Designing a nanobody against an Imm33 domain-containing protein

The target is an Imm33 domain-containing immunity protein from Microbacteriaceae, possibly one domain of it: MDGELTVGASLSLIGGAWSWPVHGLRHPPTTHTTGWYLWTGELSDADDFFLPWHLSHVLERLPLLGRVLESPPGSRFVVAPGYEDVWHDPSLSDV

The starting binder is a nanobody of 120 residues: EVQLAESGGGLVEPGGSLRLSCAASGRGFFLLGMGWGRQAPGKQRELVATIKFSGSTDYVDSVKGRFTISRDNAKNTVYLQMNSLKPEDTAVYYCNAVYLDSNDQLGDSWGQGTQVTVSS

Predicted structure:
Amino acid sequence: MDGELTVGASLSLIGGAWSWPVHGLRHPPTTHTTGWYLWTGELSDADDFFLPWHLSHVLERLPLLGRVLESPPGSRFVVAPGYEDVWHDPSLSDV
Amino acid sequence: EVQLAESGGGLVEPGGSLRLSCAASGRGFFLLGMGWGRQAPGKQRELVATIKFSGSTDYVDSVKGRFTISRDNAKNTVYLQMNSLKPEDTAVYYCNAVYLDSNDQLGDSWGQGTQVTVSS
Repeated sequence: MDGELTVGASLSLIGGAWSWPVHGLRHPPTTHTTGWYLWTGELSDADDFFLPWHLSHVLERLPLLGRVLESPPGSRFVVAPGYEDVWHDPSLSDV
Repeated sequence: EVQLAESGGGLVEPGGSLRLSCAASGRGFFLLGMGWGRQAPGKQRELVATIKFSGSTDYVDSVKGRFTISRDNAKNTVYLQMNSLKPEDTAVYYCNAVYLDSNDQLGDSWGQGTQVTVSS
């Protein structure tokens, strides 16, 4: 269901050799995507930086993200165990 | 551990201004938040201004409208612009950083402090 929708996730995050914090931003969703883009480390503008990942798998591996991933389109976050910063980025509504 | 280097303290007349700076340095850390605390003689240290990774700020009521915190994430530096200073602002001002160390453990550090004295 909603867990079958996708996020864009960096290879560093998917591959399991990653470090906190986890960054996220949310564009408007489409029929197939949640609009979420998640990464660790330095953000890249490479076309293949983000790969599709099911939302259900994200929540299984990163349960800490459960609350922040409910945030509406236009949201950004930086999270780690014991730290959470969630805010609105108006530039994300221009996509 | 993160090393913090404060500067900008000094002696100023009431109504004057000072700008504090603090640079965070070290290896193997990710800086999350920064802030400024102060400690007057005989009192506990209090946080007076904080700034999150996003740039979101928070202030204690006694400094709102007079103090402005800002940060430069590329330089790991936080600033405190202090305007309309009052004798009750006299204190040692300490930089604070909240960070993740190289083991992904959340930590915080305080600097050595810089004296701000507002002459009555």

Numbering is sequential along each chain, without an antibody numbering scheme. The target site comprises strand residues H23, V78, A80, Y83, E84, D85 and W87, and loop residues S19, W20, P21, P81 and G82. The nanobody's CDR1 loop faces P21 and Y83, CDR2 runs along Y83, D85 and W87, and CDR3 reaches toward W20 and G82. All structures and binding changes here come from a model's assessment of each interface, and none is measured. Each trial mutates the incumbent, the best design so far.

Trial 1 changes S to N at position 54 and L to W at position 106. The predicted effect is strongly negative, and the model cannot place the binder reliably. In the incumbent, S54 in CDR2 hydrogen bonds to target D85 and lies against target W87, while L106 in CDR3 rests on target G82. Both replacements are larger, so either might crowd the interface.

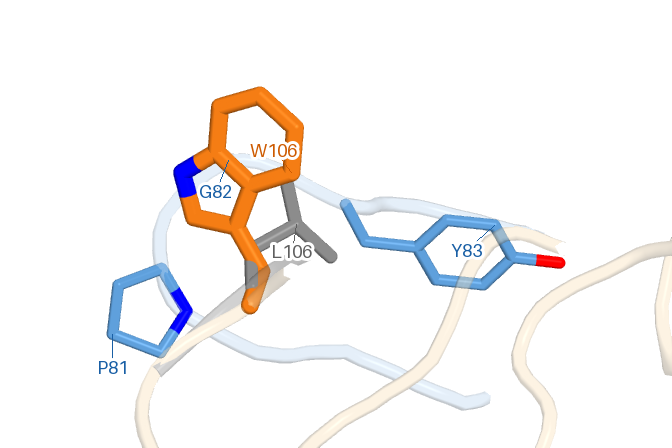
L to W at position 106, overlaid on the incumbent's pose near target P81, G82 and Y83, with the old side chain gray, the new one orange and target residues blue. Dashes in these pictures mark polar contacts in a single prediction; the text follows the consensus of the predictions, so the two can differ.

Trial 2 makes L to G at position 100 and L to F at position 106. This is a much poorer predicted binder, with no dependable pose. L100 in CDR3 covers the target's nonpolar W20, P21 and A80. Glycine has no side chain to bury there, a plausible cost, although F106 may share the blame.

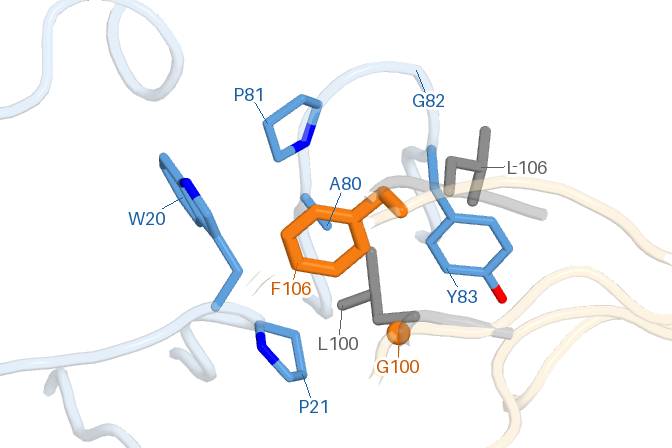
L to G at position 100 and L to F at position 106, with target W20, P21, A80 and G82.

Trial 3 combines F to N at position 30, L to I at position 32 and K to F at position 52. The modelled interface deteriorates sharply, leaving the binder's placement uncertain. The original residues touch target P21, Y83 and D85, respectively, and L32 also makes a backbone hydrogen bond to Y83. Losing a ring beside proline or a positive charge beside aspartate could each matter.

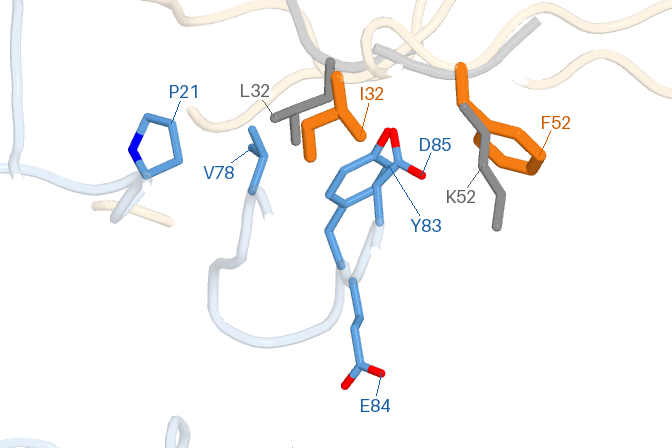
L to I at position 32 and K to F at position 52, overlaid on the incumbent's pose near target P21, Y83 and D85.

Trial 4 brings F to M at position 53, L to M at position 100 and L to P at position 106. By the model, it is far less likely to bind, and no reliable pose emerges. F53 in CDR2 sits against target V78 and W87, with backbone hydrogen bonds to Y83 and D85. Flexible methionine may replace its flat ring poorly, and proline may distort CDR3.

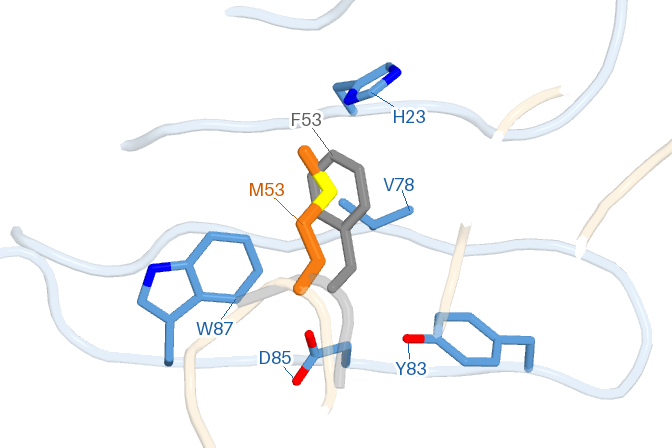
F to M at position 53, with target V78, Y83, D85 and W87.

Trial 5 introduces F to M at position 30, K to E at position 52 and D to V at position 104. The result is a large predicted loss, without a trustworthy pose. Glutamate would put a negative charge beside target D85. Valine cannot make the hydrogen bond that D104 in CDR3 forms with the backbone of target W20. Either could contribute, as could the missing F30 ring.

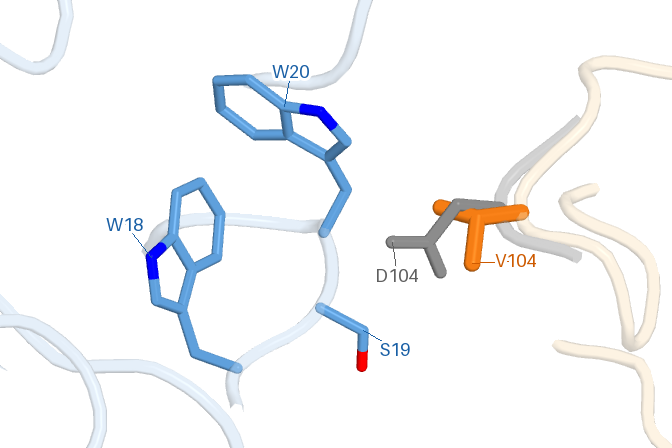
D to V at position 104, with target S19 and W20.

Trial 6 changes F to Y at position 53, V to L at position 98 and S to A at position 102. The modelled interface improves, and this variant becomes the incumbent. Y53 keeps the phenylalanine's contacts, and position 102 has no consistent target contact before or after. In CDR3, the longer L98 reaches target Y83, which valine did not. That added nonpolar contact is the likeliest explanation, though the mutations are not tested separately.

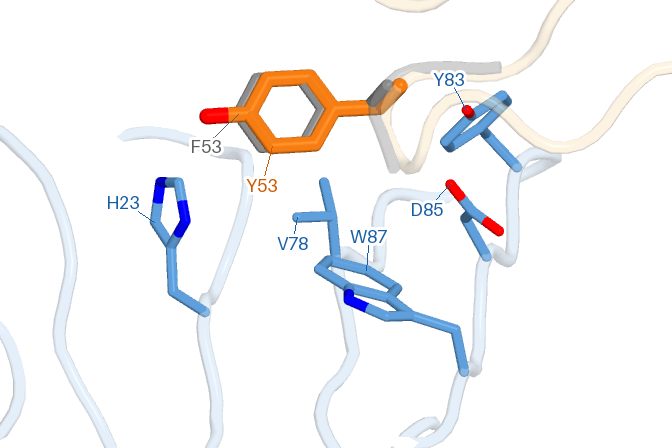
F to Y at position 53, with target V78, Y83, D85 and W87.

Trial 7 makes G to R at position 33 and L to W at position 100. The predicted effect is strongly positive, so both join the incumbent. R33 in CDR1 lies against target Y83, where glycine made no lasting contact. W100 keeps target W20 and A80 and trades P21 for P81. Both larger side chains plausibly bury more nonpolar surface. Elsewhere, binder L32 gains target P21, and K52 hydrogen bonds to the backbone of target E84. D104 leaves target W20, and its contact with S19 becomes a hydrogen bond.

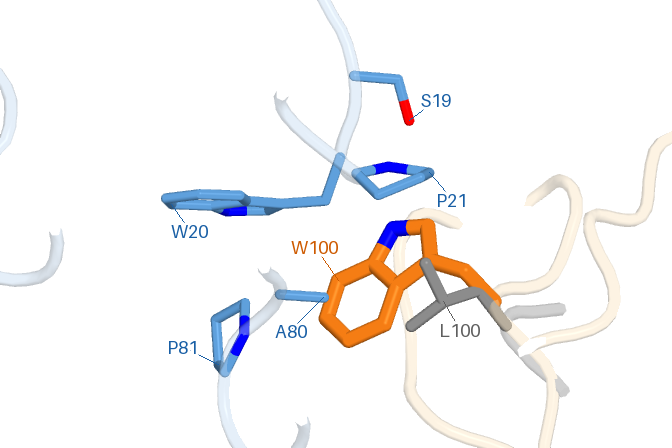
L to W at position 100, with target W20, P21, A80 and P81.

Trial 8 pairs S to W at position 54 with L to V at position 98. It is a far poorer predicted binder, and its pose is unresolved. Tryptophan may not fit where serine nestles against target D85 and W87, and the return to valine probably gives up the contact with target Y83.

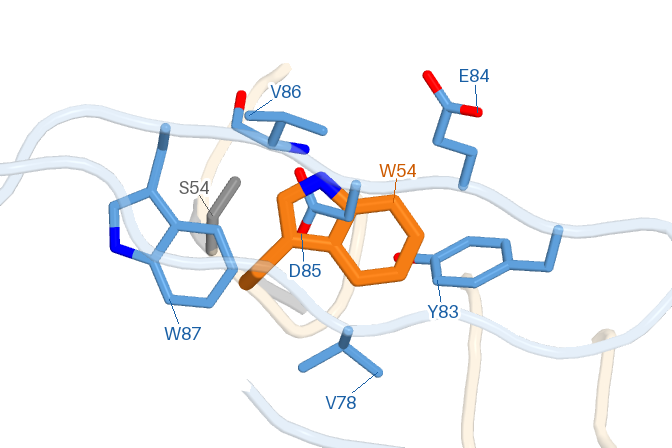
S to W at position 54, overlaid on the incumbent's pose near target D85 and W87.

Trial 9 introduces F to T at position 30 and L to F at position 106. The modelled interface deteriorates greatly. The incumbent's F30 spans target P21 and H23, whereas threonine reaches only P21, and binder Y53 picks up H23. Position 106 merely grazes the target either way. The L32 backbone bond to target Y83 and the K52 bond to target E84 both vanish, suggesting a disturbance beyond the mutated sites.

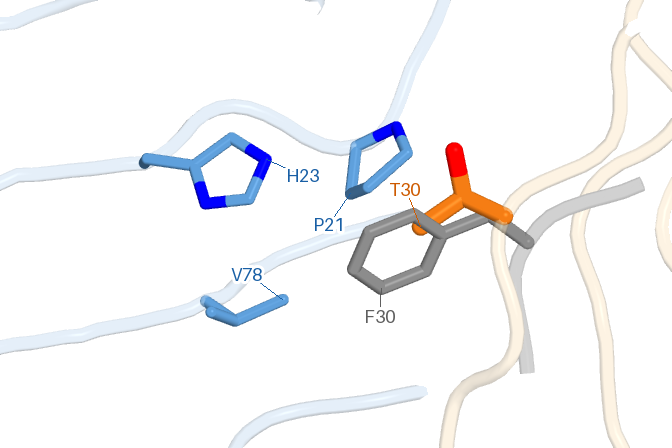
F to T at position 30, with target P21 and H23.

Trial 10 combines L to F at position 32, Y to F at position 53 and L to I at position 98. The outcome is a predicted loss. I98 still touches target Y83. F32 adds target V78, while F53 loses V78 and its backbone hydrogen bonds. Since F53 made those contacts in the starting design, the bulkier F32 may be displacing it. Binder S54 also loses its backbone bond to target D85, and K52 exchanges its E84 bond for a salt bridge with D85.

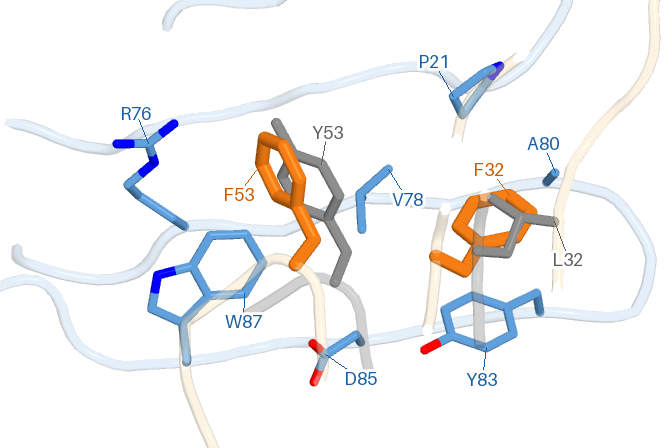
L to F at position 32 and Y to F at position 53, with target V78, Y83, D85 and W87.

Trial 11 changes K to V at position 52, D to H at position 104 and L to M at position 106. This variant is less likely to bind, by the model. H104 preserves the hydrogen bond to target S19, and M106 settles against target G82. V52 still touches target D85 but loses Y83 and the E84 bond, so the missing length and amino group of lysine are the likelier cause.

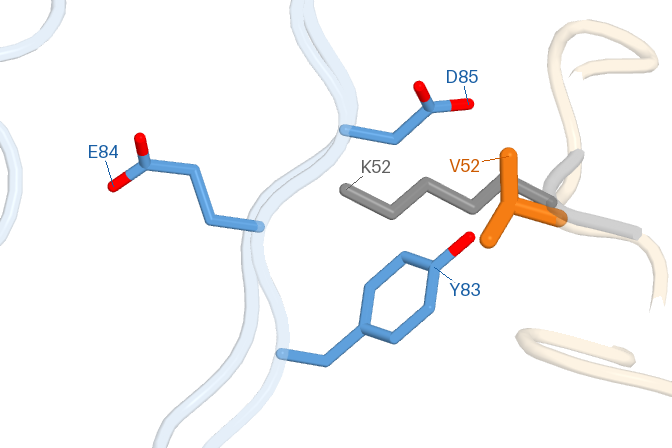
K to V at position 52, with target Y83, E84 and D85.

Trial 12 makes F to I at position 30 and L to Y at position 98. The predicted effect is markedly negative. Y98 retains target Y83, but I30 touches P21 without H23, and binder K52 loses its bond to target E84. Being nonpolar may not be enough at position 30.

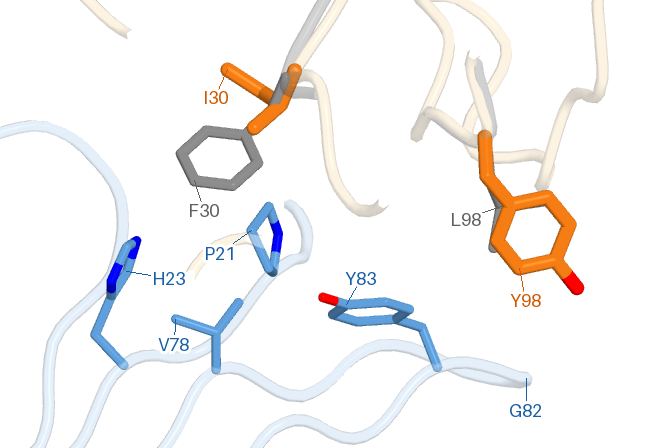
F to I at position 30 and L to Y at position 98, with target P21, H23 and Y83.

Trial 13 brings F to N at position 30, L to P at position 32 and D to H at position 104. A large predicted loss follows, with no credible pose. H104 still reached target S19 in trial 11, so suspicion falls on CDR1. Asparagine removes the ring beside target P21 and H23, and proline restricts the backbone where L32 bonds to target Y83.

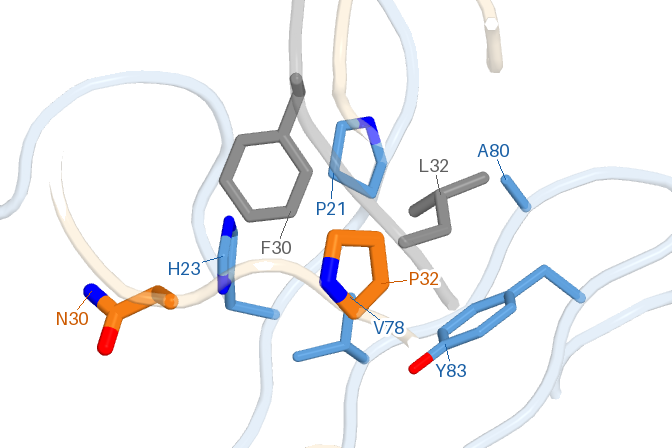
F to N at position 30 and L to P at position 32, with target P21, H23 and Y83.

Trial 14 introduces R to T at position 33, W to L at position 100 and D to S at position 104. The variant is much less likely to bind, by the model. T33 only brushes target Y83, L100 returns from target P81 to P21, and S104 bonds to the backbone of target W20 instead of S19. Binder L32 loses P21 and its Y83 bond, and K52 its E84 bond. This largely undoes trial 7, supporting the value of R33 and W100 without separating them.

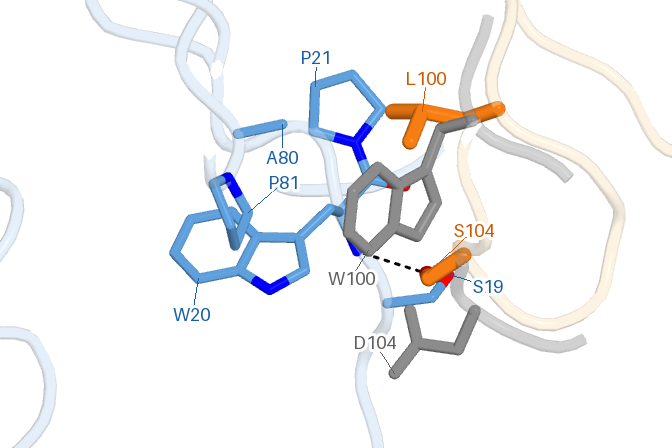
W to L at position 100 and D to S at position 104, with target S19, W20, P21 and P81.

Trial 15 pairs R to M at position 33 with S to D at position 54. The modelled interface deteriorates severely, and the binder has no settled position. Aspartate could repel target D85, to which serine hydrogen bonds. Methionine also removes a positive group that may suit the aromatic ring of target Y83.

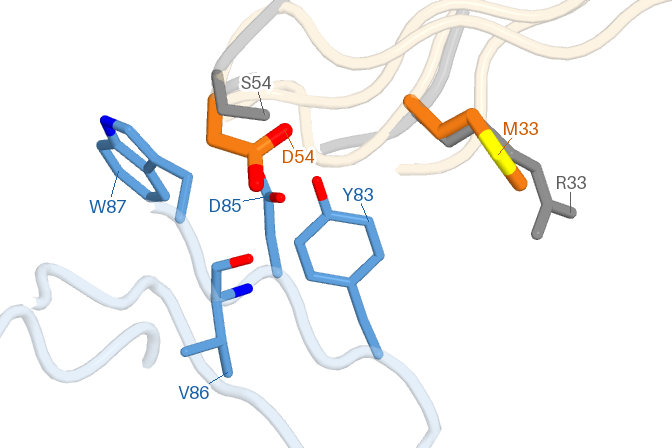
R to M at position 33 and S to D at position 54, overlaid on the incumbent's pose near target Y83, D85 and W87.

Trial 16 changes F to L at position 30 and S to G at position 54. This is a considerably poorer predicted binder. L30 misses target H23. G54 keeps the backbone bond to target D85 but loses the side-chain bond and the W87 contact, suggesting that smallness alone is insufficient. Binder L32 loses target P21 and its Y83 bond, and K52 its E84 bond. New contacts from Y53 to target Y83, and from W100 to target P21 and the W20 backbone, do not compensate.

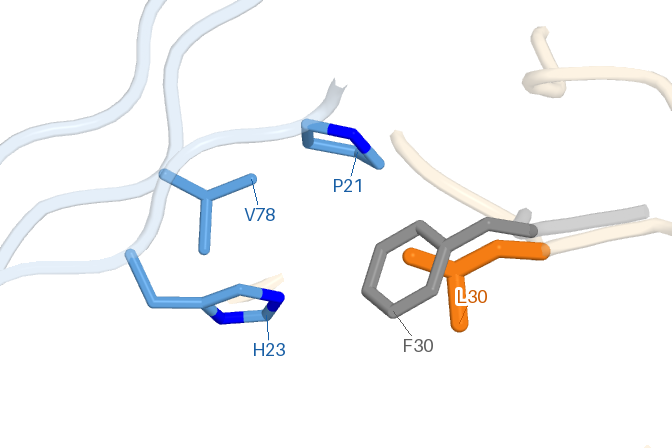
F to L at position 30, with target P21 and H23.

Trial 17 makes K to H at position 52 and D to L at position 104. The predicted effect is negative. H52 stays against target Y83 and D85, but hydrogen bonds to Y83 instead of the E84 backbone. L104 cannot bond to target S19 and makes no lasting contact. Either lost bond could account for the decline.

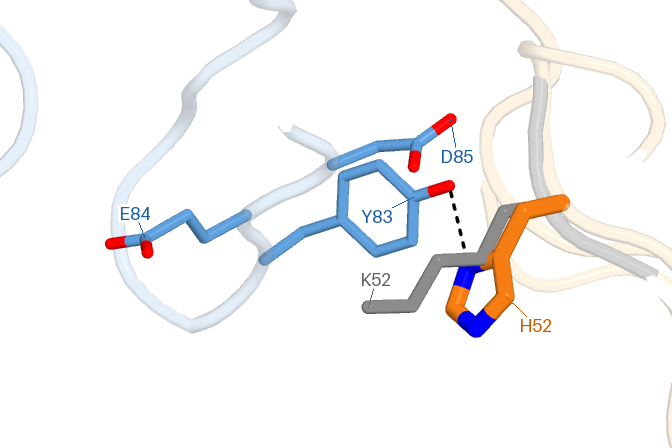
K to H at position 52, with target Y83, E84 and D85.

Trial 18 combines R to M at position 33, S to R at position 54 and L to Y at position 106. The predicted loss is large, and the pose cannot be trusted. Arginine's charge complements target D85, but its bulk may not fit serine's place beside W87. M33, present in trial 15 too, may also cost support at target Y83.

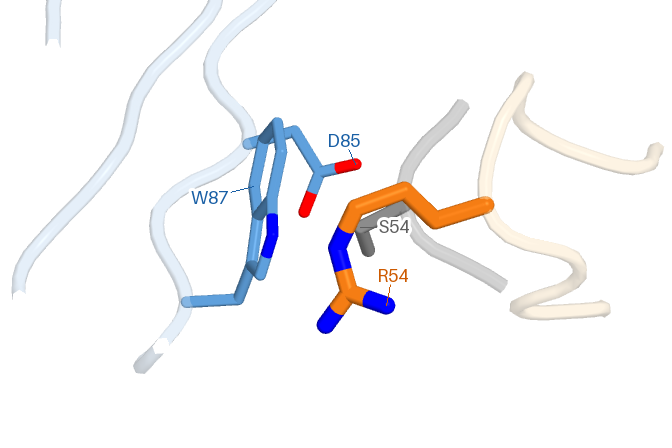
S to R at position 54, with target D85 and W87.

Trial 19 introduces F to Y at position 30, K to L at position 52 and L to Y at position 106. By the model, binding is far less likely. Y106 lies against target P81 and G82 and hydrogen bonds to the backbone from P81 to Y83. However, Y30 loses target H23 despite keeping a ring, L52 touches target Y83 and D85 but cannot bond to E84, and L32 loses its Y83 bond. New hydrogen bonds at the edge apparently do not offset these losses.

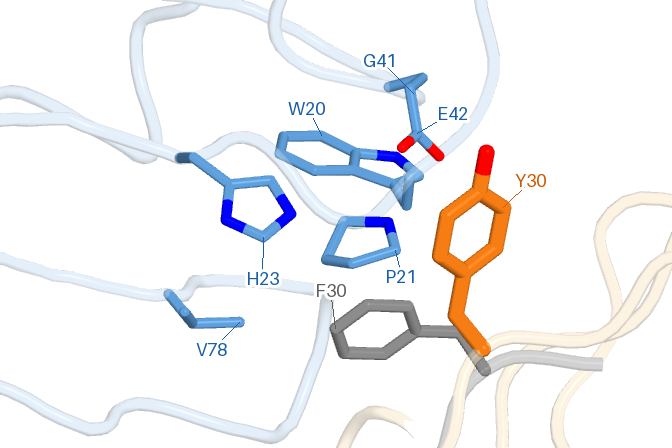
F to Y at position 30, with target W20, P21 and H23.

The best design is the one from trial 7, carrying R33, Y53, L98, W100 and A102. It is a far better predicted binder than the start, with moderate confidence in its modelled interface. Its sequence is: EVQLAESGGGLVEPGGSLRLSCAASGRGFFLLRMGWGRQAPGKQRELVATIKYSGSTDYVDSVKGRFTISRDNAKNTVYLQMNSLKPEDTAVYYCNALYWDANDQLGDSWGQGTQVTVSS

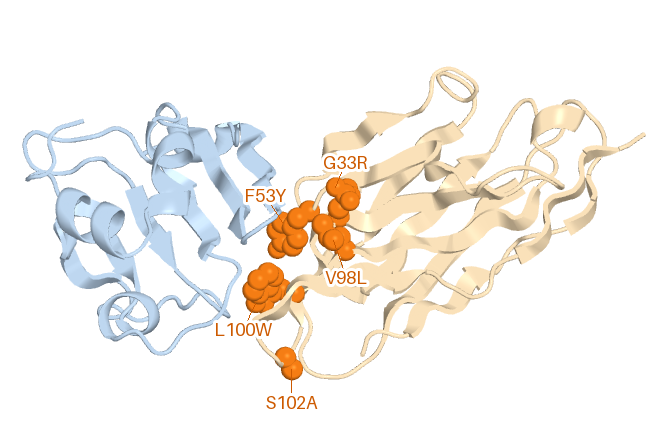
The final complex, with the target pale blue, the binder pale orange and side chains that differ from the start as orange spheres.

For this target, the predictions favor surrounding its Y83 with the binder's nonpolar L32 and L98 and the long, basic R33 and K52. They favor a large aromatic at binder position 100 over target W20, A80 and P81, phenylalanine at 30 across P21 and H23, and an aromatic at 53 against V78 and W87. Small, polar serine suits position 54 beside target D85, and a hydrogen-bonding side chain at 104 can reach S19. The backbone bonds from L32, Y53 and S54 appear worth preserving, as does the bond from K52 to E84, which every later variant with a reliable pose loses.

The predictions disfavor replacing F30, K52 or S54, placing acidic residues beside target D85, putting proline or a ring at position 32, and shrinking positions 33 and 100. Aromatics at 106 appear only in poorer designs. Because every trial changes several residues together, these preferences for individual positions remain inferences.